Antibody Fv variants against a bacterial ASCH domain-containing protein

Target sequence: MNIIFKEEALSELYETGKTKDKKYKQICKNKRLVDGYIRAVGIIYDVECTDELKNFSFLHYEKLRHQQKEPLSSVRLVNGLVERLLFKETQDGIEVELIEIDSTHYGNKK

Starting Fv: VH: QVQLVQSGAEVKKPGASVKVSCKASGYTFTLYRVHWVRQAPGQGLEWMGYILPIYGMTKYAQNFQDRVTMTRDTSISTAYMELSRLRSDDTAVYYCARGIGRQRYIALGYWGQGTTVTVSS VL: DIVMSQSPSSLSASVGDRVTITCKSSQSIYTVQHKKNALAWYQQKPGKSPKLLIYWADKLESGVPDRFSGSGSGTDFTLTISSLQPEDFATYYCQQYSSRLTFGQGTKLEIK

Predicted structure:
Amino acid sequence: MNIIFKEEALSELYETGKTKDKKYKQICKNKRLVDGYIRAVGIIYDVECTDELKNFSFLHYEKLRHQQKEPLSSVRLVNGLVERLLFKETQDGIEVELIEIDSTHYGNKK
Amino acid sequence: QVQLVQSGAEVKKPGASVKVSCKASGYTFTLYRVHWVRQAPGQGLEWMGYILPIYGMTKYAQNFQDRVTMTRDTSISTAYMELSRLRSDDTAVYYCARGIGRQRYIALGYWGQGTTVTVSS
Amino acid sequence: DIVMSQSPSSLSASVGDRVTITCKSSQSIYTVQHKKNALAWYQQKPGKSPKLLIYWADKLESGVPDRFSGSGSGTDFTLTISSLQPEDFATYYCQQYSSRLTFGQGTKLEIK
């Protein structure tokens, strides 16, 4: 699928495993989370549509339906850790915009 | 040091299949796509596709879609390219290559030594 | 697929000459995400694997002599060798990676 990175930090983290953005400082210190993020983004690149993410049970792909604006979707980065990659689905699920890595497990996702 | 080491030369008859191996070392094999590129004698480079080893996900060039199968064995860090229903115009050197980064489409910074496949009667 | 067209098909030059090779893409290969043109240049000597010289149109790969440079944008790109050396006898390929990888047909550089 086509991927749009909402922030440069997400693109940097995928491409190099590092970013200077301080919001991801703790994630960058955790190799399991970095590797999990790289793995998740790699799979998203290679599926034909977001519906195929269901075939990867360890991703725990979910559509978040509680919001009045465009719905968000999420995947888990590492089994046993709370961090999730949040993204918007566009073009009827054949394109995604990666929004952020969330450490609150659906706290106040707006 | 990133290294890609390929299997030896093959001679095949038309209608047969060939399976070329590419053993990777010096990096995290599962997180980088392995590309396959071929070069017929006296000709240019032709991209055949890639595999992402973590789950064996593939993208094939359209003109190989019905004849190529790319696989891997993550336990030995090895990628495979199998081309079926061989014709004489499949005679070429087949390269495996890794990108300079993890992006789906990227410049190819690391190349295997090539595997010569000759298809003749 | 994006077609890559190289010019010239072959070229003869003397040691010390400045050489340019051009590459045109059938559509823009500029990537908004990276703010760069997704273009690579490769050198290939007879019997050898291709060697990456330039990526992102103008970035020199590690270990490549600085007499090699890349320029261009959108659809028009150039590889330049500022002072040709005997070891630069080779075939040169451009390649786009904004989508499914495609290569130019090659430019054979011969030393006079």

The site centred on two helical stretches of the target, one carrying Tyr14 and Glu15, the other running from Ile38 to Asp46, with loop residues such as Glu48 and Phe56 alongside. Numbering is sequential along each chain, so it follows no antibody scheme. All structures and outcomes here were computed predictions, and none was tested experimentally. Each mutant was built on and compared with the template, meaning the best design up to that point.

1. Heavy-chain L52N replaced a CDR-H2 leucine that rested against target Gly42. With this change, predicted binding came out far stronger than for the starting template. Asn52 hydrogen-bonded to target Asp46, while heavy-chain Ile54 gained contact with target Ile43 and light-chain Gln33 bonded to target Glu15. A small hydrogen-bond donor probably suited the neighbouring carboxylate better than a hydrocarbon did. This mutant became the template.

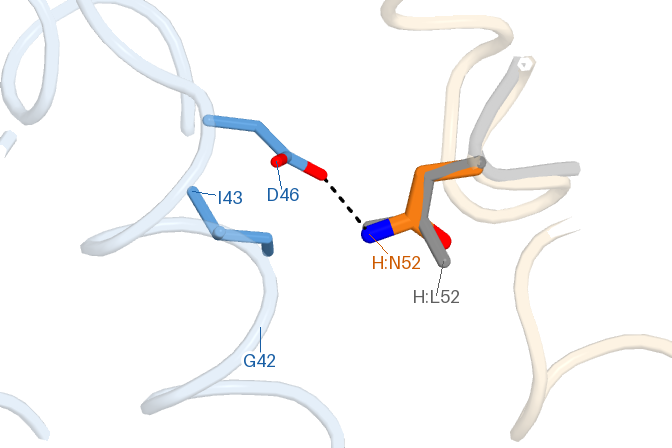
Heavy-chain L52N, with the old side chain in gray, the new one in orange, and target Gly42, Ile43 and Asp46 in blue. Only one of the repeated predictions is pictured each time, with dashes for its possible hydrogen bonds; the description keeps to bonds found in a majority of the models.

2. Heavy-chain R102A shortened a CDR-H3 arginine that lay against target Tyr14 and Ile38, bonded to the Glu15 backbone, and used its own backbone to bond to Tyr14. In the modelled complex, this was a strongly affinity-reducing change. Ala102 kept only the Tyr14 contacts, and light-chain Gln33 lost its bond to target Glu15. The long side chain apparently supplied much that the backbone bond could not.

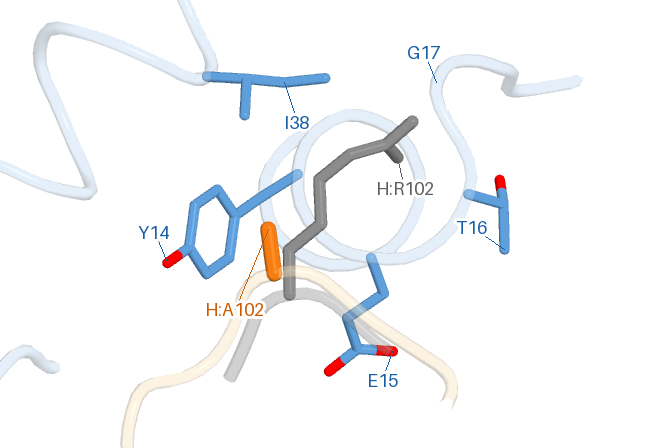
Heavy-chain R102A beside target Tyr14, Glu15 and Ile38.

3. Heavy-chain R33N replaced the CDR-H1 arginine that formed a salt bridge with target Asp46 and hydrogen bonds with Tyr14 and the Gly42 backbone. The mutant was expected to bind far less avidly than the template. It could not be placed reliably on the target, so its contacts were unknown. Arginine had spanned both helical stretches, and asparagine was presumably too short to do that.

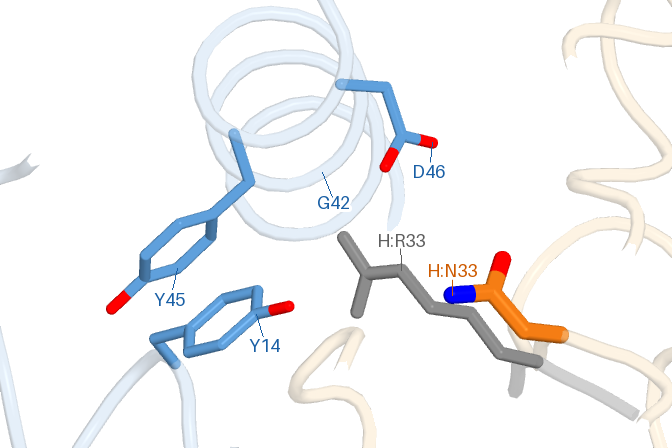
Heavy-chain R33N with target Tyr14, Gly42 and Asp46.

4. Heavy-chain N52Y + R102K changed the asparagine bonded to target Asp46 and the arginine touching target Tyr14, Glu15 and Ile38. Computed binding came out far weaker than for the template. Tyr52 lay against target Gly42, Ile43 and Asp46 without the hydrogen bond, and Lys102 kept the Tyr14 and Ile38 contacts but missed the Glu15 backbone. Light-chain contacts with target Glu15 also thinned. Either change could have caused the drop.

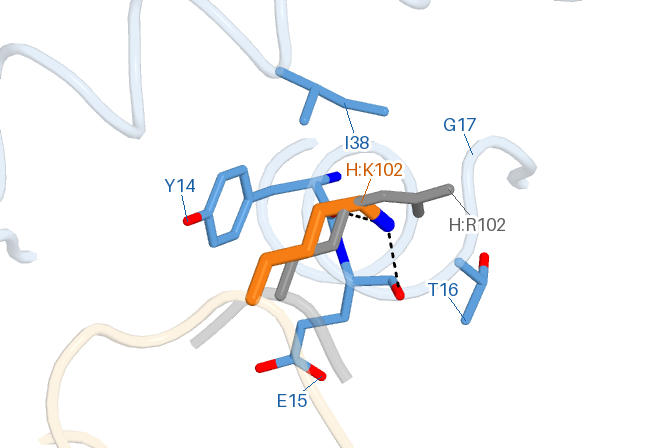
Heavy-chain R102K near target Tyr14, Glu15 and Ile38.

5. Heavy-chain N52Q added one methylene to the side chain that bonded to target Asp46. The variant was predicted to be affinity-reducing. Gln52 still touched Asp46 but no longer hydrogen-bonded to it. Since the amide group was the same, the likely problem was geometry: the longer chain put the donor out of position.

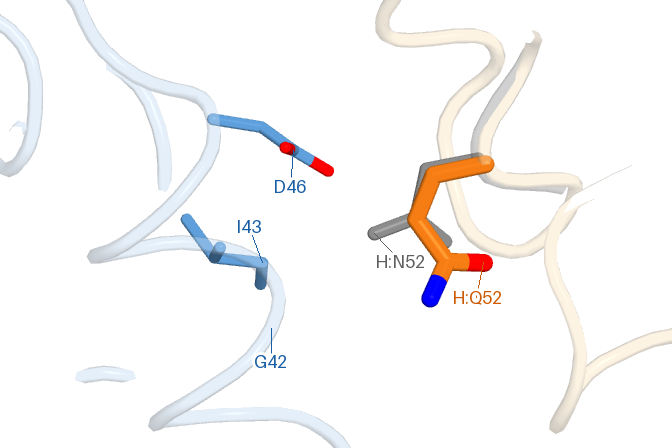
Heavy-chain N52Q with target Gly42, Ile43 and Asp46.

6. Heavy-chain R33T + Y50H altered two partners of target Asp46, the salt-bridging arginine and a CDR-H2 tyrosine that touched and hydrogen-bonded to it. This Fv was expected to bind much less avidly than the template. No dependable binding arrangement emerged. Losing Arg33 may have been enough, as in mutant 3, but the share due to His50 could not be separated.

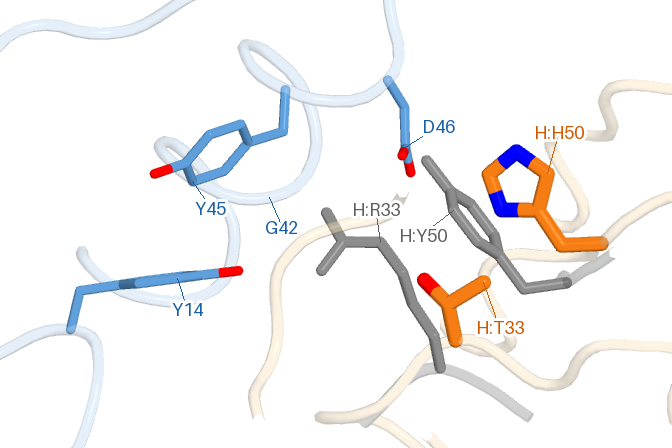
Heavy-chain R33T + Y50H beside target Tyr14, Gly42 and Asp46.

7. Heavy-chain R102A + R104P removed two CDR-H3 arginines. The first contacted target Tyr14, Glu15 and Ile38, and the second leaned on target Tyr45 and bonded to the Met1 and Tyr45 backbones. With both changes, predicted binding came out weaker than for the template. Ala102 held on to Tyr14 and Pro104 to Tyr45, but the bonds to the target backbone were gone. The loss was milder than with R102A alone, for reasons the contacts left unclear.

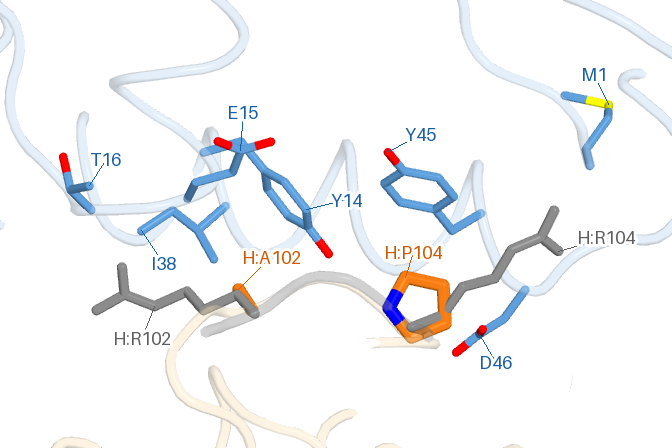
Heavy-chain R102A + R104P with target Met1, Tyr14, Glu15, Ile38 and Tyr45.

8. Heavy-chain N52D swapped the amide bonded to target Asp46 for an acid of nearly the same shape. In the computed complex, the change reduced affinity. Asp52 put a negative charge close to Asp46, and heavy-chain Tyr50 and Ile54 each lost some packing. Repulsion and the missing donor were the likely causes, so a good fit in size seemed insufficient here.

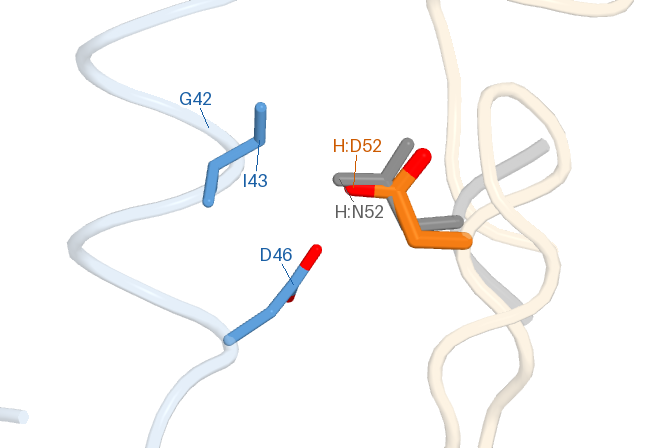
Heavy-chain N52D near target Gly42, Ile43 and Asp46.

9. Heavy-chain Y50H + I54Y changed the tyrosine bonded to target Asp46 and an isoleucine lying on target Arg39 and Ile43. The mutant was predicted to bind less avidly than the template. His50 made no consistent contact, whereas Tyr54 kept both neighbours and also reached target Phe58. That pointed to the lost Asp46 bond as the cost, although neither change was tried alone.

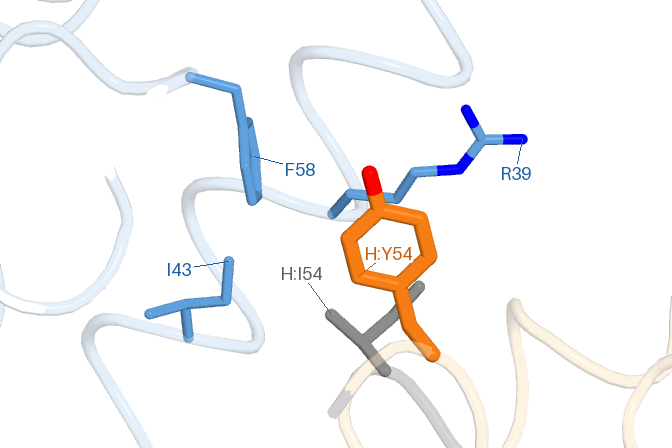
Heavy-chain I54Y with target Arg39, Ile43 and Phe58.

10. Heavy-chain R104P, this time alone, replaced the arginine that touched target Tyr45 and bonded to the Met1 and Tyr45 backbones. Modelled binding came out about equal to that of the template, which was retained. Pro104 stayed against Tyr45 without either hydrogen bond, and contacts elsewhere were both gained and lost. The arginine's bonds were probably worth little, or were offset by those shifts.

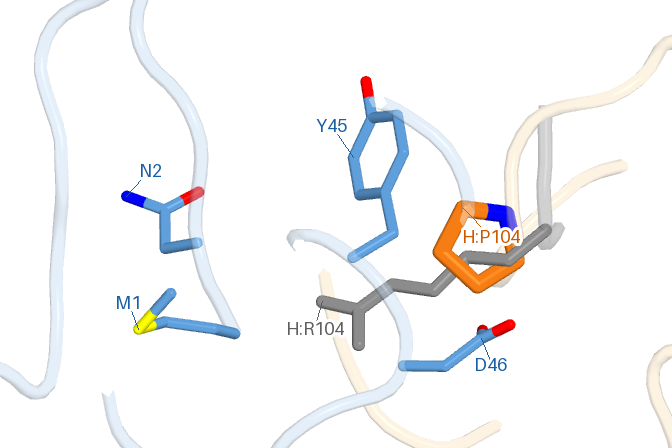
Heavy-chain R104P beside target Met1, Asn2, Tyr45 and Asp46.

11. Heavy-chain R33F + R102L put hydrophobic residues in place of two arginines that contacted target Tyr14, the first also paired with Asp46 and the second bonded to the Glu15 backbone. The pair was predicted to reduce affinity sharply. The complex was too uncertain for contacts to be read. Neither new side chain could donate a hydrogen bond, so bulk alone seemed a poor substitute.

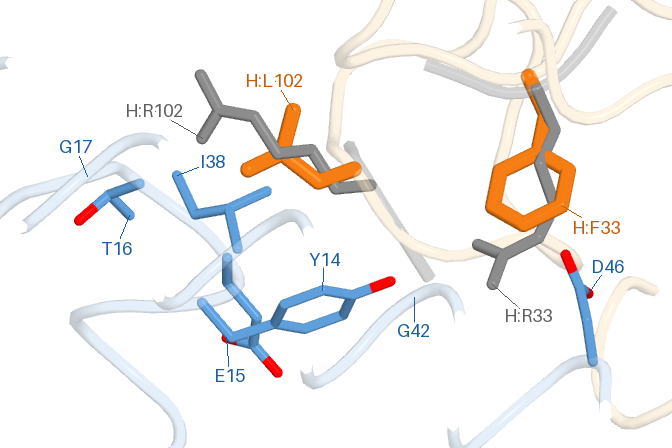
Heavy-chain R33F + R102L with target Tyr14, Glu15, Ile38, Gly42 and Asp46.

12. Heavy-chain R33V + light-chain Q33I replaced the arginine paired with target Asp46 and a CDR-L1 glutamine that touched target Phe5 and bonded to Glu15. The expectation for this mutant was far less avid binding than for the template. Again there was no trustworthy placement. This matched the earlier mutants lacking heavy-chain Arg33, and so said little about the light-chain change.

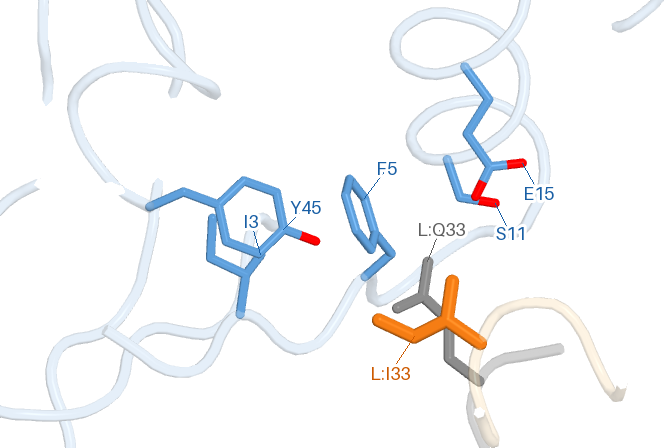
Light-chain Q33I near target Ile3, Phe5, Glu15 and Tyr45.

13. Heavy-chain I54D + light-chain V32K put charges in place of the isoleucine on target Arg39 and Ile43 and a CDR-L1 valine with no stable target contact. Predicted binding came out stronger than for the template. Asp54 formed a salt bridge with Arg39, while Lys32 found no regular partner. The new charge pair plausibly outweighed a few contacts lost elsewhere, though its effect was not isolated. Both changes were carried forward.

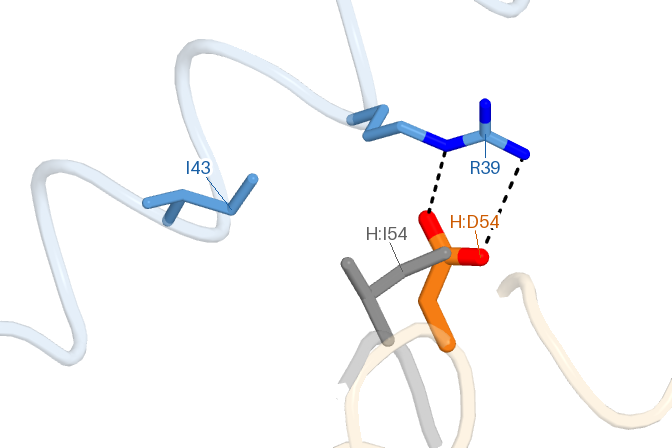
Heavy-chain I54D with target Arg39 and Ile43.

14. Heavy-chain R33Y + R102A changed the arginine linking target Tyr14, Gly42 and Asp46 and the one now lying against target Tyr14 and Glu15. Relative to the new template, this was modelled as strongly affinity-reducing. Tyr33 bonded to Asp46 and the Gly42 backbone but lacked the salt bridge and the Tyr14 bond, and Ala102 kept only its backbone bond to Tyr14. R102A had been costly alone, so the tyrosine's own effect remained uncertain.

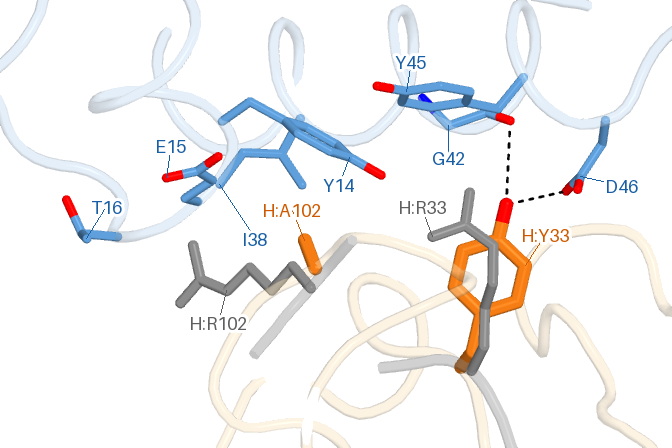
Heavy-chain R33Y + R102A beside target Tyr14, Glu15, Gly42 and Asp46.

15. Heavy-chain M57F + R104P replaced a CDR-H2 methionine touching target Asp46, Val47 and Phe56 and the arginine contacting target Met1, Asn2 and Tyr45. The mutant was expected to bind more avidly than the template. Phe57 touched only Asp46, and Pro104 only Tyr45. However, heavy-chain Tyr50 regained its packing against target Asp46, heavy-chain Tyr55 traded contact with target Phe58 for a bond to Asp46, and light-chain Lys32 formed a salt bridge with target Glu95. The benefit may therefore have been indirect. R104P had been neutral on an earlier template, which hinted at a role for Phe57 without proving it. Both changes were kept.

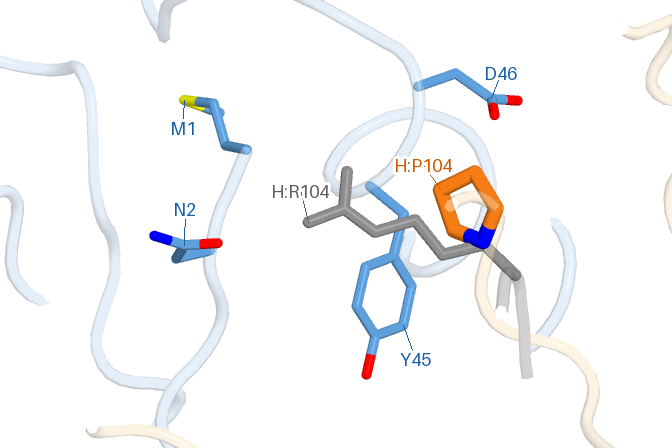
Heavy-chain R104P with target Met1, Asn2, Tyr45 and Asp46.

Mutant 15 was the best design overall, carrying heavy-chain L52N + I54D + M57F + R104P and light-chain V32K. It was predicted to bind far more strongly than the starting Fv, and its interface was modelled with confidence.

Final Fv: VH: QVQLVQSGAEVKKPGASVKVSCKASGYTFTLYRVHWVRQAPGQGLEWMGYINPDYGFTKYAQNFQDRVTMTRDTSISTAYMELSRLRSDDTAVYYCARGIGRQPYIALGYWGQGTTVTVSS VL: DIVMSQSPSSLSASVGDRVTITCKSSQSIYTKQHKKNALAWYQQKPGKSPKLLIYWADKLESGVPDRFSGSGSGTDFTLTISSLQPEDFATYYCQQYSSRLTFGQGTKLEIK

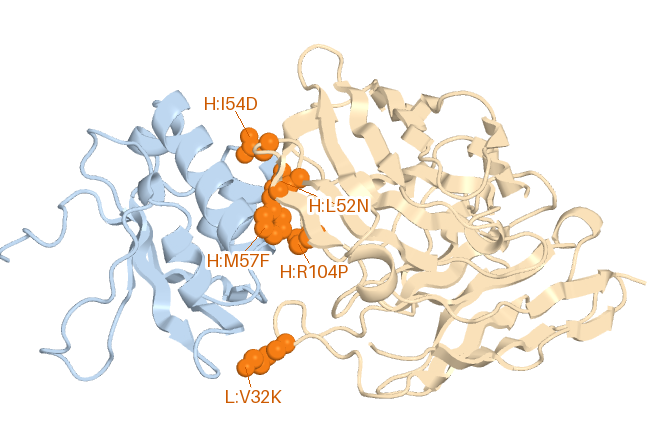
The whole final complex, with the target in pale blue, the Fv in pale orange and side chains that differ from the start as orange spheres.

Above all, the predictions favored surrounding target Asp46 with hydrogen-bond donors, namely heavy-chain Arg33, Tyr50, Asn52 and Tyr55. Heavy-chain position 33 appeared to need arginine's reach and charge, and position 52 a short, neutral amide. A second anchor was heavy-chain Arg102, lying along target Tyr14 and Glu15.

Around that core, the favored design matched charges: heavy-chain Asp54 with target Arg39, heavy-chain Lys59 and light-chain Arg100 with target Glu48, and light-chain Lys32 with target Glu95. Proline at heavy-chain 104 sufficed against target Tyr45, and phenylalanine at heavy-chain 57 was favored in its company. On the heavy chain, the predictions argued against replacing Arg33, trimming Arg102, or putting a hydrophobic, longer or acidic side chain at 52. With less certainty, they also argued against giving up Tyr50.